Scientist: The target is gamma-crystallin B: MGKITFFEDRSFQGRCYECSSDCPNLQTYFSRCNSVRVDSGCWMLYERPNYQGHQYFLRRGEYPDYQQWMGFSDSIRSCCLIPQHSGTYRMRIYEKDDFRGQMSEITDDCLSLQDRFHFSEIHSLNVMEGCWVLYEMPSYRGRQYLLRPGEYRRYLDWGAANAKVGSFRRVMDFY

The starting nanobody, numbered sequentially like the target, is: QVQLQESGGGLVQAGGSLRLSCAASGNTYILDLMGWYRQAPGKEREFVAAISRGGTTDYADSVKGRFTISRDNAKNTVYLQMNSLKPEDTAVYYCASLDFPYWGQGTQVTVSS

Colleague: Every structure and binding outcome here comes from computation, and nothing is measured.

Scientist: What is the expected affinity change for F100L, in the binder's CDR3?

Colleague: None to speak of. F100 rests against the target's R59 and F174, while leucine only grazes R59. The phenyl ring seems to add little, and the baseline stays.

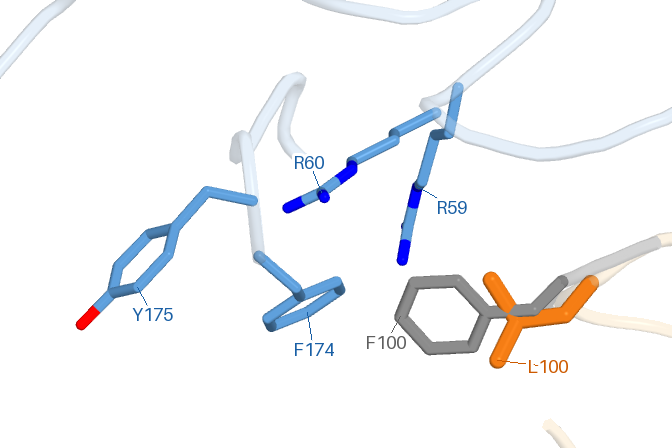
F100L near target R59 and F174, with the old side chain gray, the new one orange and target residues blue. Throughout, dashed lines are the polar contacts of just the one model drawn; the discussion ignores those that don't recur across predictions.

Scientist: Is the D58N candidate, changed in CDR2, predicted to bind more strongly?

Colleague: No, more weakly. D58 forms a hydrogen bond to the target's S139 and a salt bridge with its R141. Asparagine is similar in shape but neutral, so the charge probably matters, though this candidate cannot be placed reliably on the target.

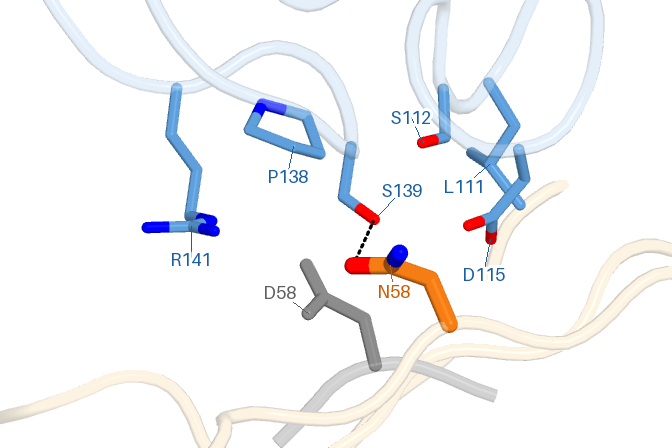
D58N beside target S139 and R141.

Scientist: Does F100K weaken the modelled interaction?

Colleague: Yes, and the resulting arrangement is uncertain. Lysine replaces the ring lying against the target's R59 and F174, and a positive charge may be unwelcome beside that arginine.

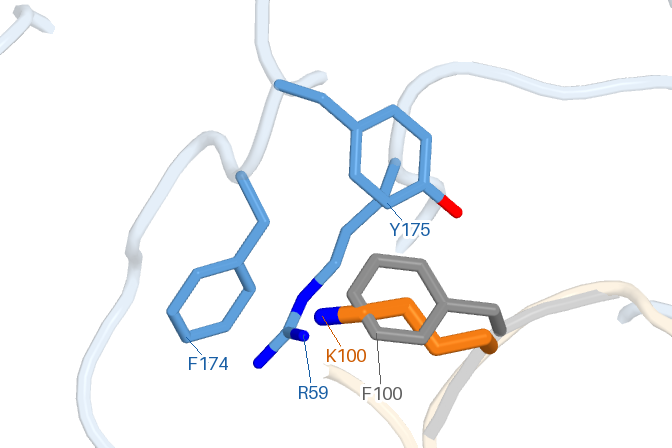
F100K beside target R59 and F174.

Scientist: How should F100Y rank against the baseline in predicted binding?

Colleague: Above it, so it becomes the baseline. Tyrosine keeps the contact with the target's R59, packs against R60 and Y175, and forms hydrogen bonds to D173 and the backbone of F174. Its hydroxyl plausibly anchors the ring to the target's tail. Elsewhere, binder I30 meets target F174, binder T56 meets target L111, and binder D99 gains a salt bridge with target R59.

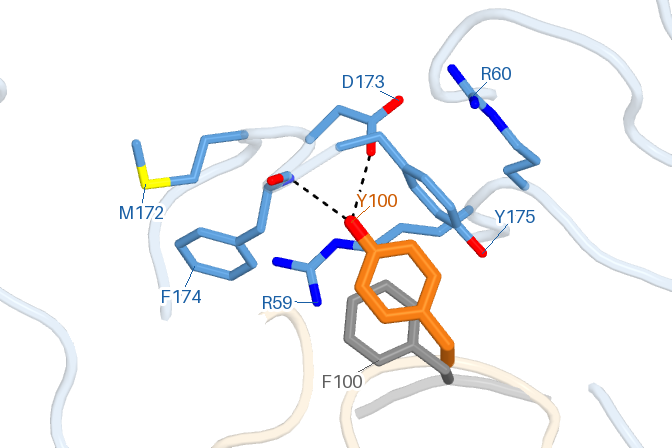
F100Y among target R59, R60, D173, F174 and Y175.

Scientist: With I30M in CDR1, would the modelled complex be more or less stable?

Colleague: Less stable. I30 touches both F174 and Y175 of the target, while methionine keeps only F174. Binder D99 also loses its backbone hydrogen bond and salt bridge to target R59, and binder Y100 leaves target R60. Branched isoleucine may support this region better than a flexible chain does, so it stays.

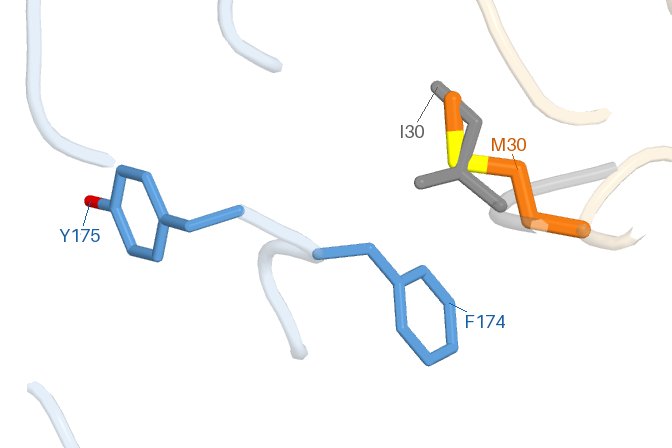
I30M beside target F174 and Y175.

Scientist: What affinity change is expected from P101G, in CDR3?

Colleague: A decrease. Proline lies along the target's R60, G61, E62 and Y63. Glycine instead makes backbone hydrogen bonds with R60, E62 and Y63, and binder Y102 reaches target G61. These apparently fail to repay the loss of proline's packing and rigidity, so P101 remains.

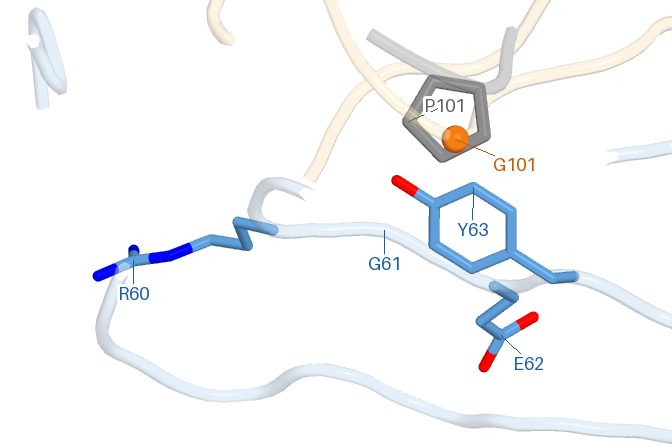
P101G along target R60, G61, E62 and Y63.

Scientist: Is L98F, also in CDR3, predicted to strengthen binding?

Colleague: Yes, by a large margin, and it joins the baseline. Both residues form a backbone hydrogen bond to the target's R169, but leucine packs against S139 and phenylalanine against R141. An aromatic face can sit favorably on arginine, which may contribute. The gain comes even though binder D99 loses its salt bridges to target R59 and R169.

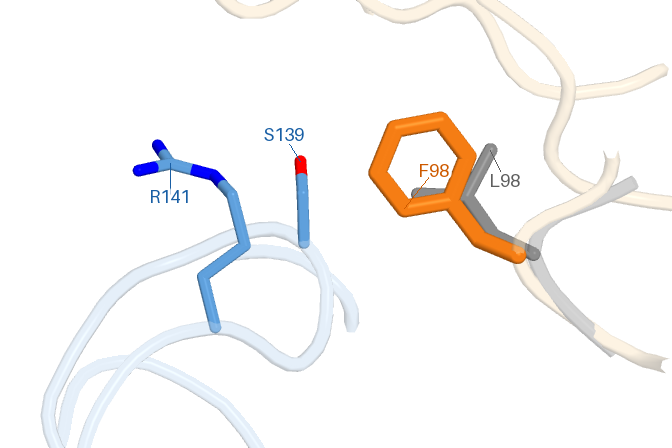
L98F near target S139 and R141.

Scientist: Does Y29M, in CDR1, weaken the predicted interaction?

Colleague: No, it is essentially unaffected. Y29 only brushes the target's F174 and Y175, and methionine makes no lasting contact. There seems little to lose, and the baseline is unchanged.

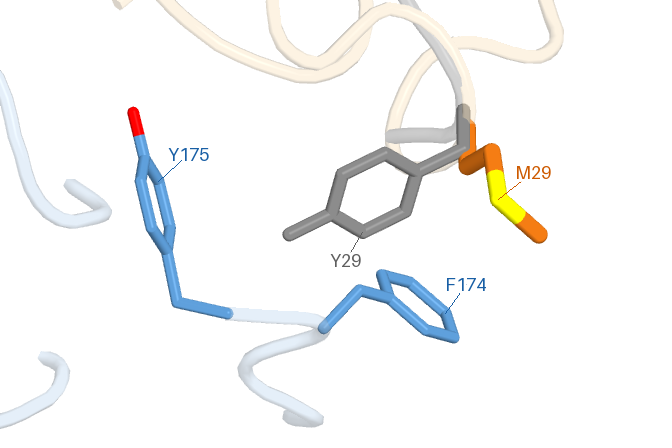
Y29M near target F174 and Y175.

Scientist: Where should P101V rank in predicted binding?

Colleague: Far below the baseline. Proline sits against the target's G61, E62 and Y63, while the valine candidate has no dependable placement. Taken with glycine, this suggests the loop needs proline's particular shape and backbone constraint, which a hydrophobic side chain alone cannot supply.

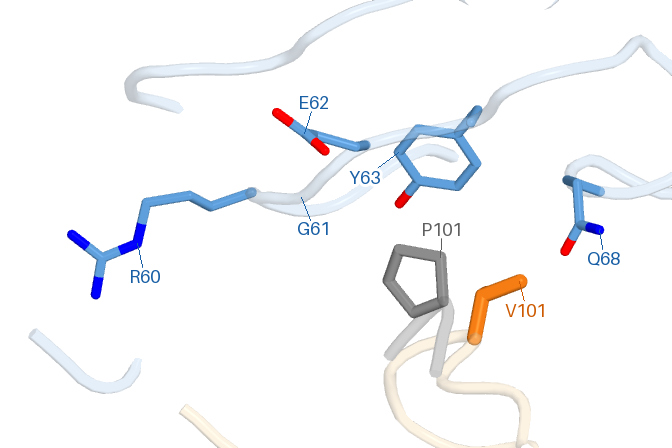
P101V beside target G61, E62 and Y63.

Scientist: Would Y100L make the modelled complex more or less stable?

Colleague: Much less stable. Leucine keeps only the packing against target R59, giving up R60, Y175 and the hydrogen bonds to D173 and F174. Binder I30 and Y102 also lose hold of target Y175. Leucine could match phenylalanine earlier, presumably because neither offers tyrosine's polar attachments.

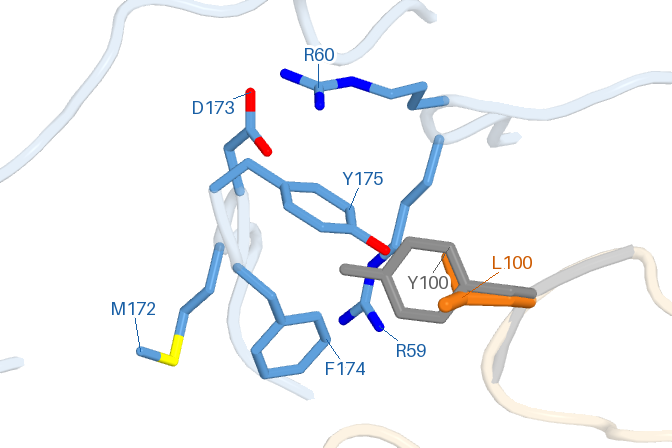
Y100L among target R59, R60, D173, F174 and Y175.

Scientist: What is the expected affinity change for Y100R?

Colleague: A large decrease. Arginine could in principle pair with the target's D173, as tyrosine does through a hydrogen bond, but no trustworthy arrangement emerges. As with lysine, the likely difficulty is a positive charge close to target R59 and R60.

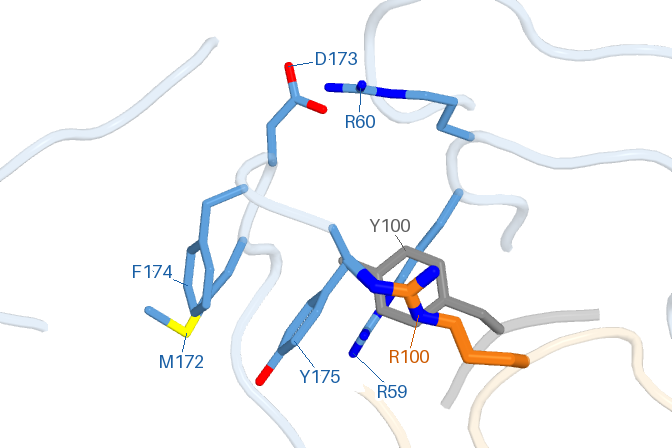
Y100R near target R59, R60 and D173.

Scientist: Is Y100F predicted to bind more strongly than the baseline?

Colleague: No, far more weakly. This substitution removes only the hydroxyl. The ring still lies against the target's R59 and F174, but both hydrogen bonds go, along with the packing on R60 and Y175. Binder I30 and Y102 lose target Y175, and binder P101 loses target E62. The hydroxyl appears to organize its neighbors too, so Y100 stays.

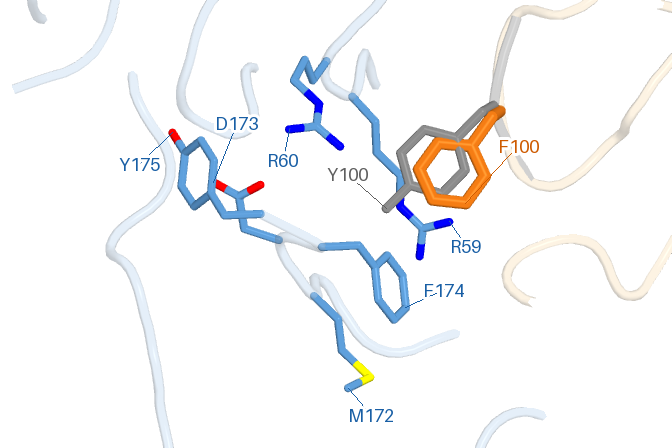
Y100F among target R59, R60, D173, F174 and Y175.

Scientist: Does L33A, in CDR1, weaken the modelled interaction?

Colleague: No, it tightens, and the substitution is carried forward. Leucine presses against the target's L111, S139 and Y140, while alanine just skims L111 and Y140. Binder Y29 now packs against target Y175 and binder F47 against target S139, although binder D32 comes close to the similarly negative target D109. Removing bulk may let the surfaces settle together, but the contacts do not fully explain the gain.

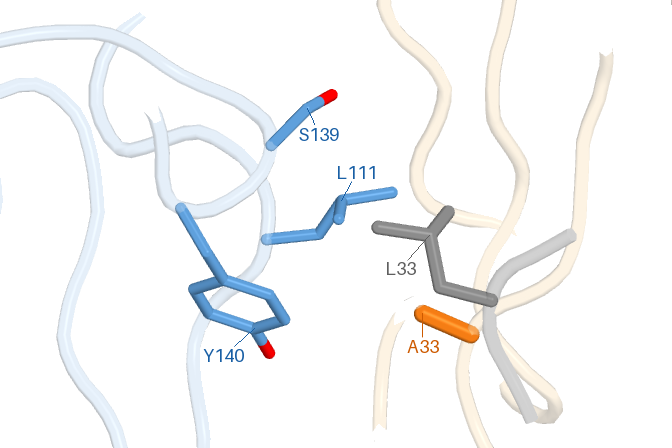
L33A beside target L111, S139 and Y140.

Scientist: How should Y29N rank against this baseline in predicted binding?

Colleague: Level with it, so Y29 stays. Tyrosine now lies against the target's Y175, and asparagine keeps no consistent contact. As with methionine, losing the ring seems to cost little.

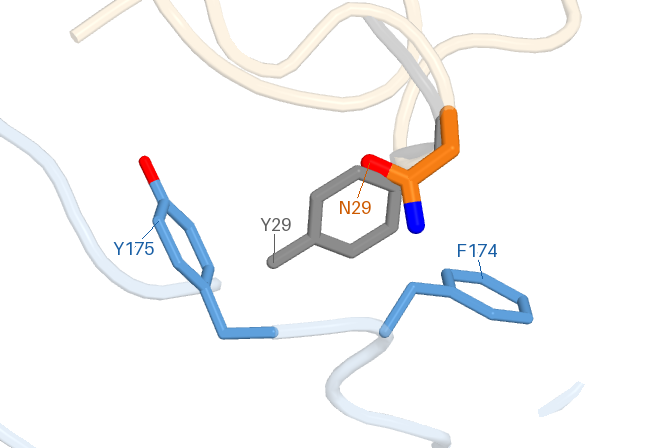
Y29N near target F174 and Y175.

Scientist: With S52L in CDR2, would the modelled complex be more or less stable?

Colleague: Far less stable. Serine and leucine both touch the target's L111, but with leucine, binder T56 loses its packing against target L111, S112 and D115. The larger side chain probably props the loop away from the surface, so serine is retained.

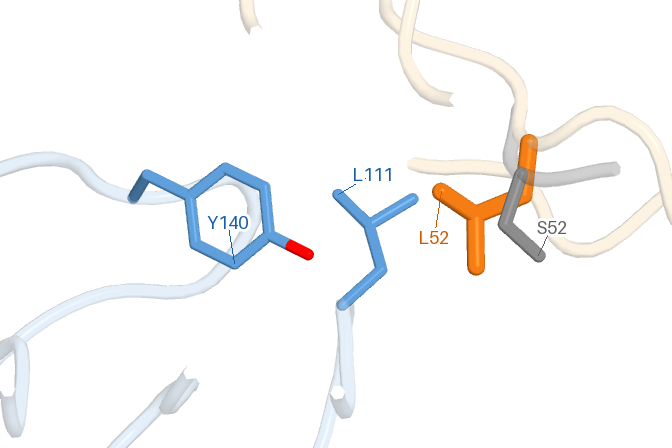
S52L beside target L111 and Y140.

Scientist: Which design is best overall?

Colleague: The one carrying L33A, L98F and F100Y, which is predicted to bind far better than the start, with a confidently modelled interface.

Its sequence is: QVQLQESGGGLVQAGGSLRLSCAASGNTYILDAMGWYRQAPGKEREFVAAISRGGTTDYADSVKGRFTISRDNAKNTVYLQMNSLKPEDTAVYYCASFDYPYWGQGTQVTVSS

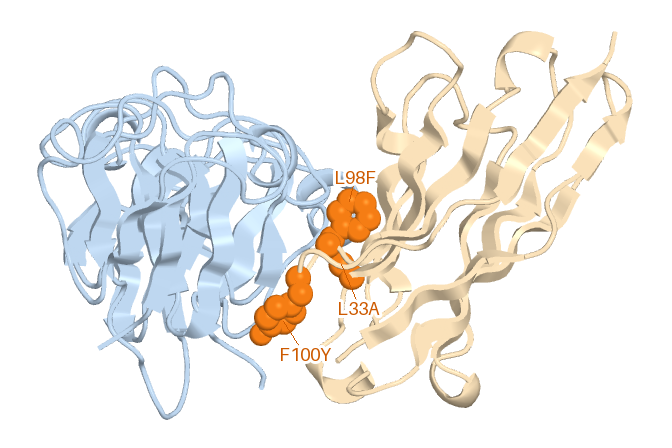
The final complex, with the target pale blue, the binder pale orange and the side chains that differ from the start as orange spheres.

Scientist: What does this target want from a binder?

Colleague: The predictions favor an interface built around CDR3. Binder position 100 wants tyrosine, with its ring against target R59 and R60 and its hydrogen bonds to D173 and the F174 backbone. Position 101 wants proline along target G61 to Y63. Position 98 prefers phenylalanine to leucine, and in the final design that ring lies against target S139 and Y140.

Outside CDR3, they favor aspartate at binder position 58, facing target R141, and isoleucine at 30, against target F174 and Y175. Near target L111, small side chains do better: alanine at binder position 33 and serine at 52. Position 29 tolerates both substitutions tried.

They disfavor a positive charge or a missing hydroxyl at binder position 100, replacing P101, neutralizing D58, and adding bulk beside target L111.